Engineer: The target is a halocyanin domain-containing protein from Halobacteria, possibly a single domain of it: MYKTITSGRGNDYGNENETFDGWLDDVNNYTGVVDKMDVEQPEVVVGAEGNRGSFAFEPAAIKVSRGTTVKWVWTGEGGYHNVVDEGSSFESDLVQEEGSTFTHTFDSSGVYKYACTPHEALGMKGVIVVE

The starting binder is an antibody Fv: VH: QVQLQESGPGLVKPSETLSLTCTVSGFSVSDPWWSWIRQPPGKGLEWIGYIFDGIPITFHSPLKSRVTISVDTSKNQFSLKLSSVTAADTAVYYCAKVQQLRSESGTRNYVVVYWGQGTLVTVSS VL: DIQMTQSPSSLSASVGDRVTITCRASENIYNGLAWYQQKQGKAPKLLLYAASSLYDGVPSRFSGSGSGTDYTLTISSLQPEDFATYFCQHERRFPLTFGQGTKLEIK

Backbone model:
């Protein structure tokens, strides 16, 4: 579920990002939800710079249309990473090889919170908003 | 074949640092997932933190600022330091190896397969 | 964090009895549940994982079931060596958490 901050943007000078009930509060590469509604196969980088190392999904949050297949692509940095849905609708293998990929097709609207299992506590988390 | 053995002082004074070492055989400590788990007397099990791929992570908020977990690959050991201890830190301390097991449905499940014998650390004046 | 609640906290049973112990998660854990046995003075041992998968070398009198938030460990015919404390653990995301334990005493 994508939350709109109820304070107006003109009144909230330092807080322009959705928090998803605090899920992304500790994600230091999160700068807002990136609109990918018109992109056939949006990509998310696994092991991007962030969270004091190569422990980021970049972008941290994207918005896509129902029926979109999202592709996660590994940099090979930061060691082993995976992509795991909090609600268990998708789970990749733990992989470290540069150029590895994982895909998932999102057929149902909603907010999907996911993380790298070993690096969640470092802030390696993401969100897919499906509309 | 895989064996984990805790070592370190069994008695620590309040406000001092608890220090334990786990010696590993059968696996390299540079491989994934090692952990420290403790069990206060008569109580349940509590994760202190883990090392994944050489990176230490702690989850228990009251402990986070007091915990240092480290790896010595030359000795095939990993260690726990817990600073500023109180009587509440009295517990049996286990080192542990977390394994990823695959279910019949294909899910990946994280469980502790290998435990050390455990060592009681008492915090007392 | 996912909270794990076990029931009962203790029970007594006779050799040969069928015993059940339950574990409830604070949210759906999608069958990501392990069971451990801990005998007095010893480290825990893994019994089951993924709710119902028996770990290698564990006697077949141990079984697991459940889904969603509610899970059960069953010992089909209790043996004297089954006196122990039993813990559940969710397996899905960090931090991993344990239930508070169930102490099984054999009459």
């Amino acid at each position: 579920m994508y939350k709109t901050i109820t304070s107006g943007r003109g009144n909230d000078y330092g807080n322009e990002n959705e928090t998803f009930d605090g899920w992304l509060d500790d994600v230091n590469n999160y700068t807002g939800v990136v609109d990918k509604m018109d992109v056939e196969q949006p990509e998310v980088v696994v092991g991007a710079e962030g969270n004091r190392g190569s422990f980021a999904f970049e972008p941290a949050a994207i918005k896509v249309s129902r029926g979109t297949t999202v592709k996660w692509v590994w940099t090979g940095e930061g060691g082993y990473h995976n992509v795991v849905d909090e609600g268990s609708s998708f789970e990749s293998d733990l992989v470290q090889e540069e150029g590895s990929t994982f895909t998932h097709t999102f057929d149902s609207s909603g907010v999907y919170k996911y993380a790298c299992t070993p690096h969640e506590a470092l802030g390696m988390k993401g969100v897919i908003v499906v509309e | 074949q895989v064996q984990l053995q805790e070592s370190g002082p069994g008695l620590v004074k309040p406000s001092e640092t608890l220090s334990l070492t786990c010696t590993v055989s059968g696996f390299s400590v540079s491989d994934p997932w090692w952990s420290w788990i403790r069990q206060p007397p008569g109580k349940g099990l509590e994760w202190i933190g883990y090392i994944f791929d050489g990176i230490p992570i702690t989850f228990h908020s009251p402990l986070k600022s007091r915990v240092t977990i480290s790896v010595d690959t030359s000795k095939n050991q990993f260690s726990l330091k817990l600073s500023s201890v109180t009587a509440a830190d009295t517990a049996v301390y286990y080192c542990a190896k977390v394994q990823q097991l695959r279910s019949e449905s294909g899910t990946r499940n994280y469980v502790v397969v290998y435990w050390g014998q455990g060592t009681l650390v008492t915090v007392s004046s | 964090d996912i909270q794990m609640t076990q029931s009962p906290s203790s029970l007594s049973a006779s050799v040969g009895d069928r015993v059940t112990i339950t574990c409830r998660a604070s949210e759906n854990i999608y069958n990501g549940l392990a069971w451990y046995q801990q005998k007095q003075g010893k480290a825990p041992k893994l019994l089951l994982y993924a709710a119902s998968s028996l770990y290698d070398g564990v006697p077949s009198r141990f079984s697991g079931s459940g889904s969603g938030t509610d899970y059960t460990l069953t010992i089909s015919s209790l043996q004297p060596e089954d006196f122990a404390t039993y813990f559940c653990q969710h397996e899905r995301r960090f931090p991993l958490t344990f239930g508070q334990g169930t102490k099984l005493e054999i009459k």

How does it sit?

Analyst: Every structure and binding verdict here comes from computation, not measurement. HC and LC mark the binder's heavy and light chains, each numbered sequentially.

The binder mostly covers loops. HC Phe52 lies against target Tyr80, Leu94, Pro118 and His119, while HC Trp33, HC Tyr110 and LC Phe94 gather around target Thr117. HC Arg108, LC Arg92 and LC Arg93 form salt bridges with target Asp93, Glu91 and Glu86, respectively.

Engineer: Does HC phenylalanine 52 to valine leave affinity intact?

Analyst: No, predicted affinity drops sharply. The variant has no reliable pose, but valine is probably too short to replace a ring reaching target Tyr80, Leu94, Pro118 and His119. The starting design remains the baseline.

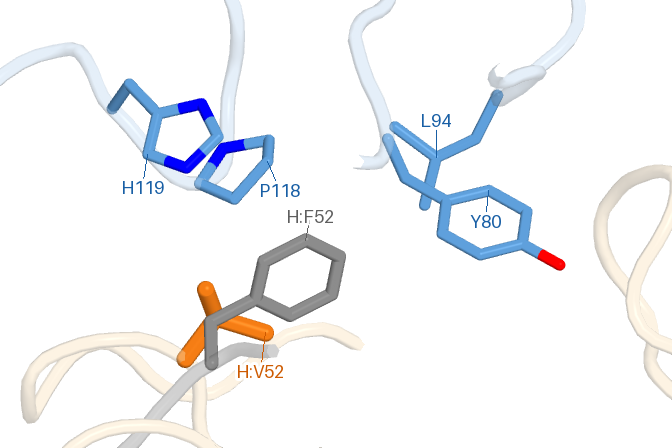
HC phenylalanine 52 to valine, with the old side chain gray, the new one orange, and target Tyr80, Leu94, Pro118 and His119 blue. Only one of the repeated predictions is pictured each time, with dashes for its possible hydrogen bonds; the discussion ignores those that don't recur across predictions.

Engineer: Rate HC aspartate 53 to asparagine with LC arginine 93 to glutamine and LC phenylalanine 94 to leucine.

Analyst: Very harmful to predicted binding. Glutamine cannot keep the salt bridge to target Glu86, and leucine replaces the ring against target Thr117. With placement uncertain, no single substitution takes the blame.

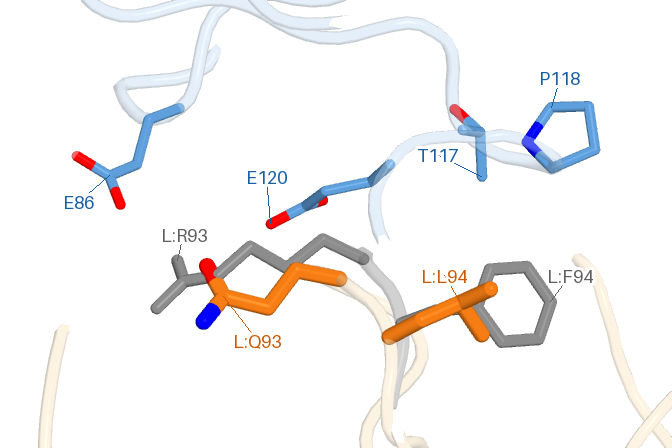
LC arginine 93 to glutamine and phenylalanine 94 to leucine, overlaid on the baseline pose near target Glu86, Thr117, Pro118 and Glu120.

Engineer: Briefly, what should I expect from HC phenylalanine 52 to tyrosine, HC arginine 108 to lysine and HC tyrosine 110 to arginine?

Analyst: They are expected to diminish binding greatly, and no clear pose emerges. Added polarity may disturb packing at target Leu94 and Thr117, or lysine may pair less well with target Asp93.

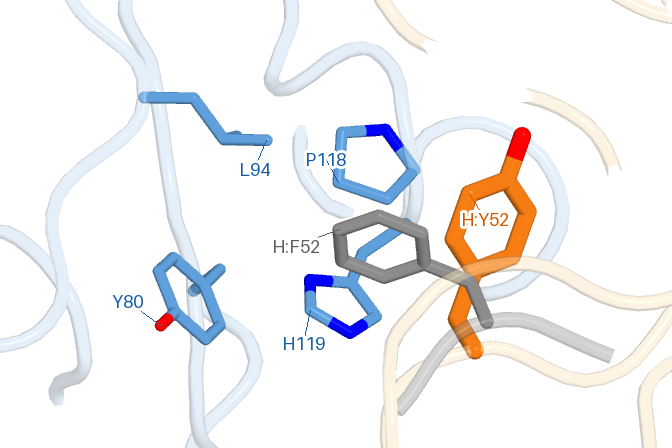
HC phenylalanine 52 to tyrosine, beside target Tyr80, Leu94, Pro118 and His119.

Engineer: Would HC tyrosine 110 to arginine alone count as affinity-maturing?

Analyst: No, it severely erodes predicted affinity. Tyrosine rests against target Thr117, and a flexible, charged side chain probably replaces that flat surface poorly, though its new contacts are unresolved.

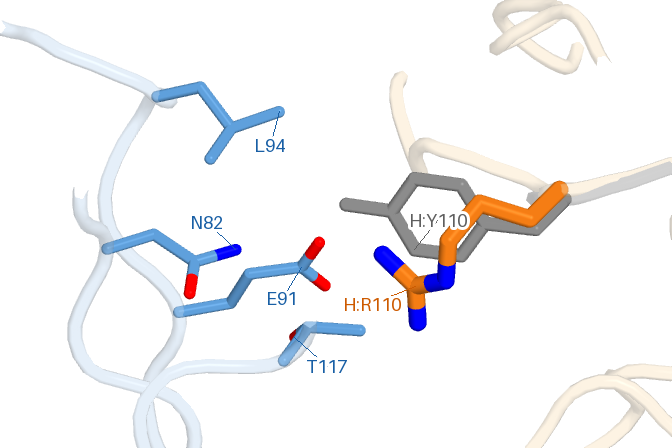
HC tyrosine 110 to arginine, overlaid on the baseline pose near target Asn82, Glu91, Leu94 and Thr117.

Engineer: Is the LC tyrosine 30 to serine variant a poorer binder than the baseline?

Analyst: Yes, it is predicted to be poorer. Tyrosine covers target Gly87 and Ser88 and hydrogen-bonds to that glycine's backbone. The pose is uncertain, but serine's hydroxyl probably lacks the reach.

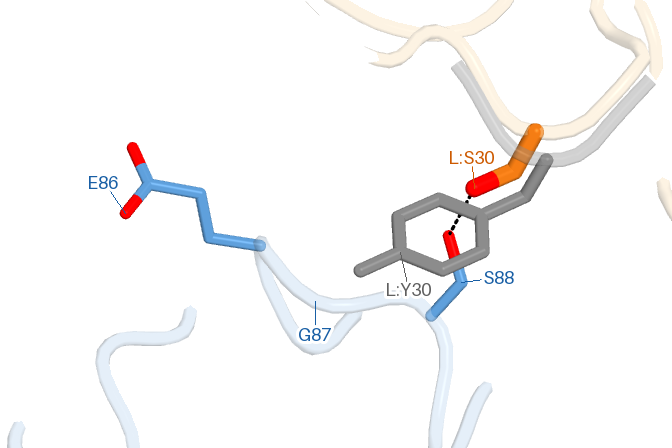
LC tyrosine 30 to serine, beside target Glu86, Gly87 and Ser88.

Engineer: Does affinity survive HC aspartate 53 to glutamate, LC arginine 93 to glutamate and LC phenylalanine 94 to leucine?

Analyst: No, modelled affinity falls steeply, with no dependable pose. An acid replaces the partner of target Glu86, plausibly turning attraction into repulsion, although the other substitutions may contribute.

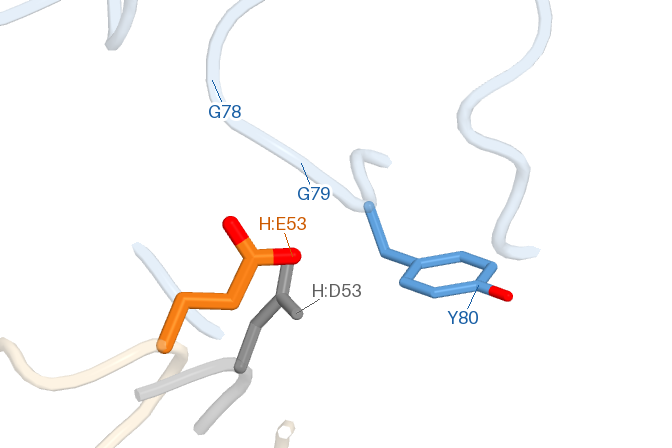
HC aspartate 53 to glutamate, beside target Gly78, Gly79 and Tyr80.

Engineer: How do you rate LC phenylalanine 94 to asparagine?

Analyst: Harmful, according to the prediction. The new arrangement is unclear, but a small polar amide probably cannot cover target Thr117 as the ring does.

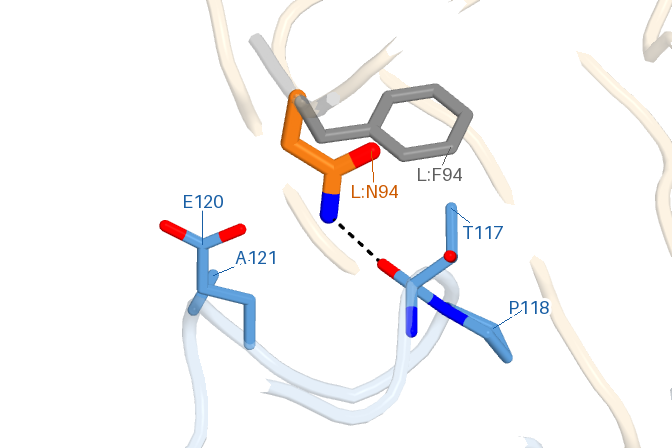
LC phenylalanine 94 to asparagine, beside target Thr117, Pro118, Glu120 and Ala121.

Engineer: What is the expected effect of HC aspartate 53 to asparagine alone?

Analyst: It is expected to diminish binding greatly. Aspartate only grazes target Gly78, Gly79 and Tyr80, and the variant cannot be placed reliably, so the contacts do not explain this loss.

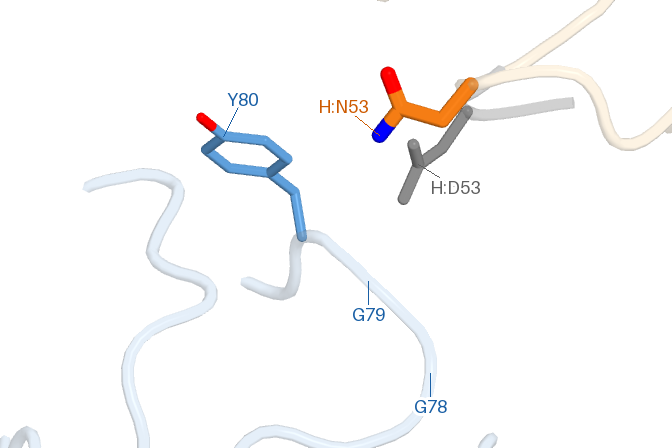
HC aspartate 53 to asparagine, overlaid on the baseline pose near target Gly78, Gly79 and Tyr80.

Engineer: Would HC phenylalanine 59 to tyrosine, LC tyrosine 30 to asparagine and LC phenylalanine 94 to histidine mature affinity?

Analyst: No, they erode computed affinity badly and leave the pose unsettled. The original rings meet target Ala121, Gly87 and Ser88, and Thr117, respectively. Each replacement is more polar, which may collectively weaken that packing.

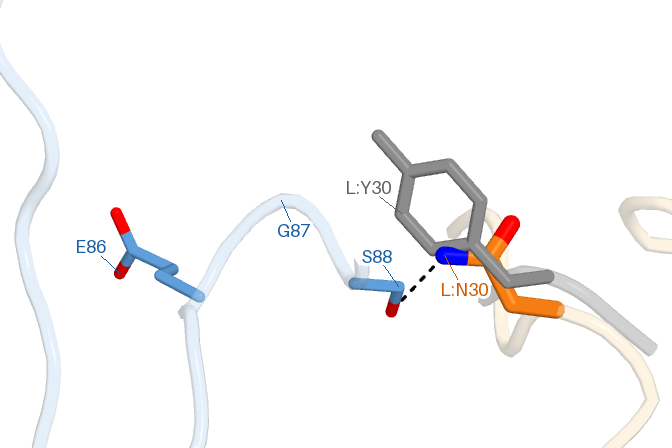
LC tyrosine 30 to asparagine, beside target Glu86, Gly87 and Ser88.

Engineer: Does HC tyrosine 50 to asparagine make a poorer binder?

Analyst: Yes, predicted binding is poorer. This tyrosine has no persistent target contact and the variant has no trustworthy pose, so contacts offer no explanation. The ring might support neighbouring binder residues.

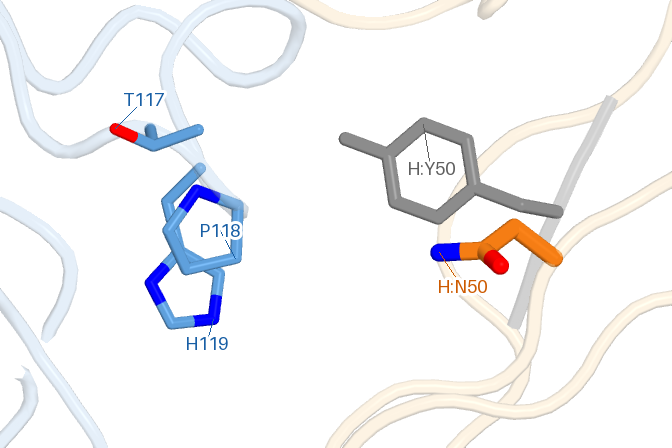
HC tyrosine 50 to asparagine, near target Thr117, Pro118 and His119.

Engineer: Is affinity unchanged by HC aspartate 53 to methionine, HC isoleucine 55 to glutamine and HC arginine 108 to tyrosine?

Analyst: No, predicted affinity actually rises greatly, and this becomes the baseline. HC Met53 settles against target Tyr80, which aspartate only brushes. HC Tyr108 trades the salt bridge with target Asp93 for a hydrogen bond, and adds packing and a backbone hydrogen bond with target Glu91. HC Gln55 gives up isoleucine's contact with target Phe55.

Elsewhere, LC Arg93 gains target Trp23, while HC Phe52 loses target His119. The added packing plausibly outweighs the losses, but the credit belongs to the substitutions as a set.

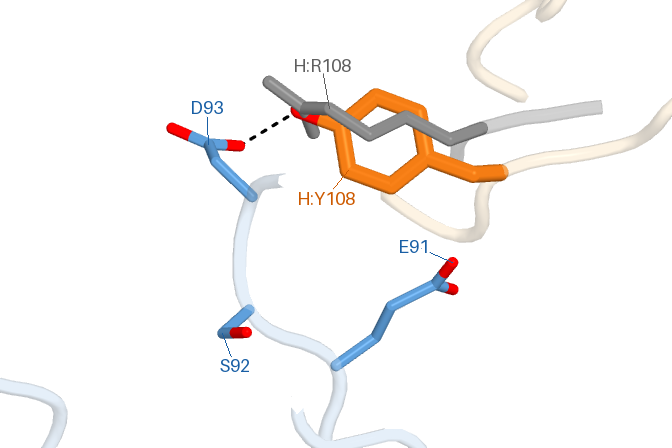
HC arginine 108 to tyrosine, beside target Glu91, Ser92 and Asp93.

Engineer: Rate HC tryptophan 33 to phenylalanine on that baseline.

Analyst: Beneficial in the prediction, so it is carried forward. Phenylalanine keeps target Pro118 but releases Thr117. HC Tyr50 now hydrogen-bonds to the backbone of target Pro118, and HC Phe52 regains target His119. The smaller ring may let its neighbours sit closer.

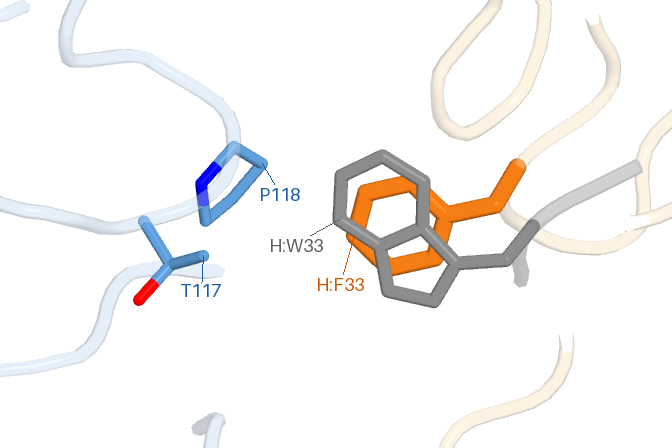
HC tryptophan 33 to phenylalanine, beside target Thr117 and Pro118.

Engineer: In short, what should LC arginine 93 to isoleucine do?

Analyst: It is expected to weaken binding severely. In this baseline, arginine lies against target Trp23 and forms salt bridges with target Glu86 and Glu120. No firm pose emerges, probably because isoleucine cannot pair with those acids.

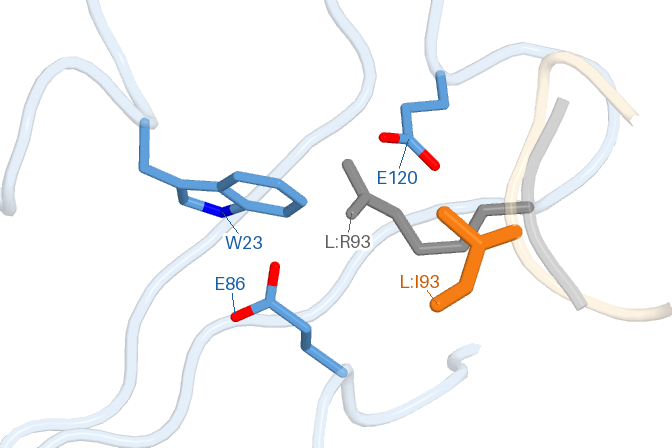
LC arginine 93 to isoleucine, beside target Trp23, Glu86 and Glu120.

Engineer: Would LC arginine 92 to lysine be affinity-maturing?

Analyst: No, it erodes predicted affinity. The salt bridge to target Glu91 disappears, and lysine merely skims target Ser88 and Thr117. Charge alone seems insufficient without arginine's reach and broad guanidinium group.

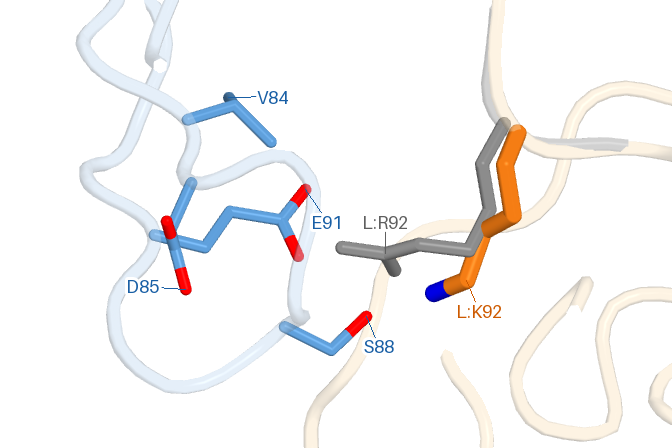
LC arginine 92 to lysine, near target Val84, Asp85, Ser88 and Glu91.

Engineer: Is the LC arginine 92 to alanine variant poorer than the baseline?

Analyst: Yes, far poorer in modelled binding, with no reliable placement. Alanine cannot bridge to target Glu91 either, and losing both charge and length may explain why the drop is larger than with lysine.

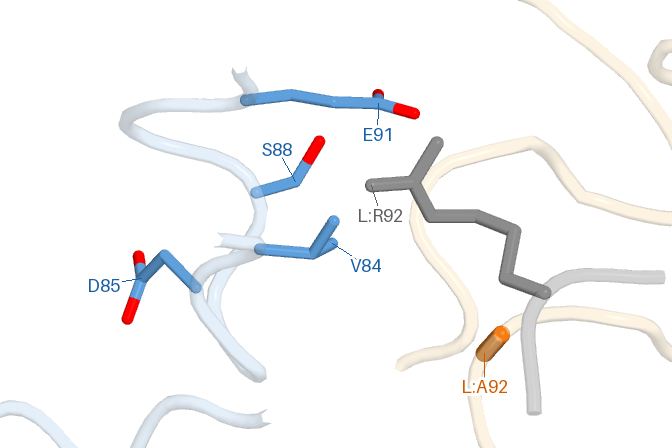
LC arginine 92 to alanine, overlaid on the baseline pose near target Val84, Asp85, Ser88 and Glu91.

Engineer: Do HC tyrosine 50 to methionine, HC methionine 53 to leucine and LC tyrosine 30 to serine leave affinity intact?

Analyst: No, predicted affinity drops sharply and the pose is unresolved. The variant removes the tyrosine bonded to target Pro118 and the ring over target Gly87 and Ser88, while branched leucine may fit target Tyr80 differently. Their effects cannot be separated.

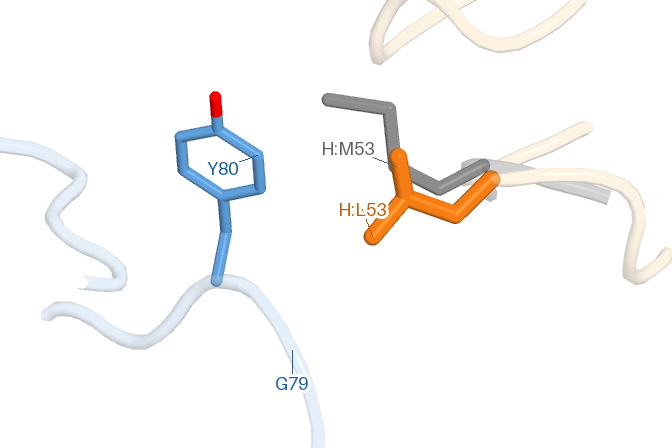
HC methionine 53 to leucine, beside target Gly79 and Tyr80.

Engineer: Which design is best overall?

Analyst: The one carrying HC Phe33, Met53, Gln55 and Tyr108 with the original LC. It has a confidently modelled interface and is predicted to bind far better than the start: VH: QVQLQESGPGLVKPSETLSLTCTVSGFSVSDPFWSWIRQPPGKGLEWIGYIFMGQPITFHSPLKSRVTISVDTSKNQFSLKLSSVTAADTAVYYCAKVQQLRSESGTYNYVVVYWGQGTLVTVSS VL: DIQMTQSPSSLSASVGDRVTITCRASENIYNGLAWYQQKQGKAPKLLLYAASSLYDGVPSRFSGSGSGTDYTLTISSLQPEDFATYFCQHERRFPLTFGQGTKLEIK

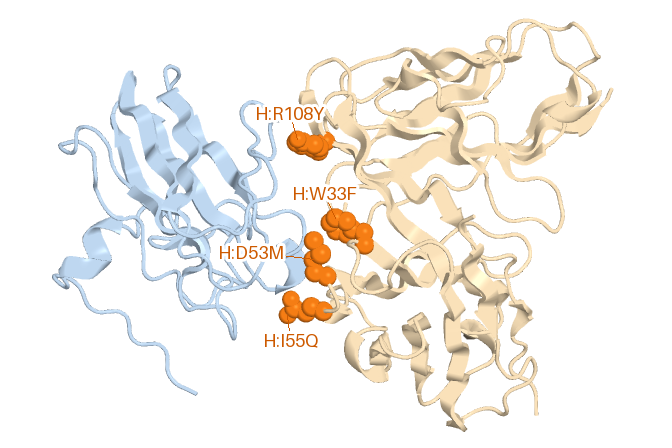
The final complex, with the target pale blue, the binder pale orange and side chains that differ from the start as orange spheres.

Engineer: What does this target want from a binder?

Analyst: The predictions favor aromatic packing around target Thr117 and Pro118, supplied by HC Phe33, HC Phe52, HC Tyr110 and LC Phe94, with HC Tyr50 bonding to the backbone. Size matters, since phenylalanine outperforms tryptophan at HC position 33. They also favor LC Tyr30 over target Gly87 and Ser88, and arginines at LC positions 92 and 93 facing target Glu91, Glu86 and Glu120. HC Met53 on target Tyr80 and HC Tyr108 at target Glu91 and Asp93 are supported as a package with HC Gln55.

They argue against replacing the contacting rings with small or charged side chains, removing either of those LC arginines, or assuming that a conservative substitution is safe.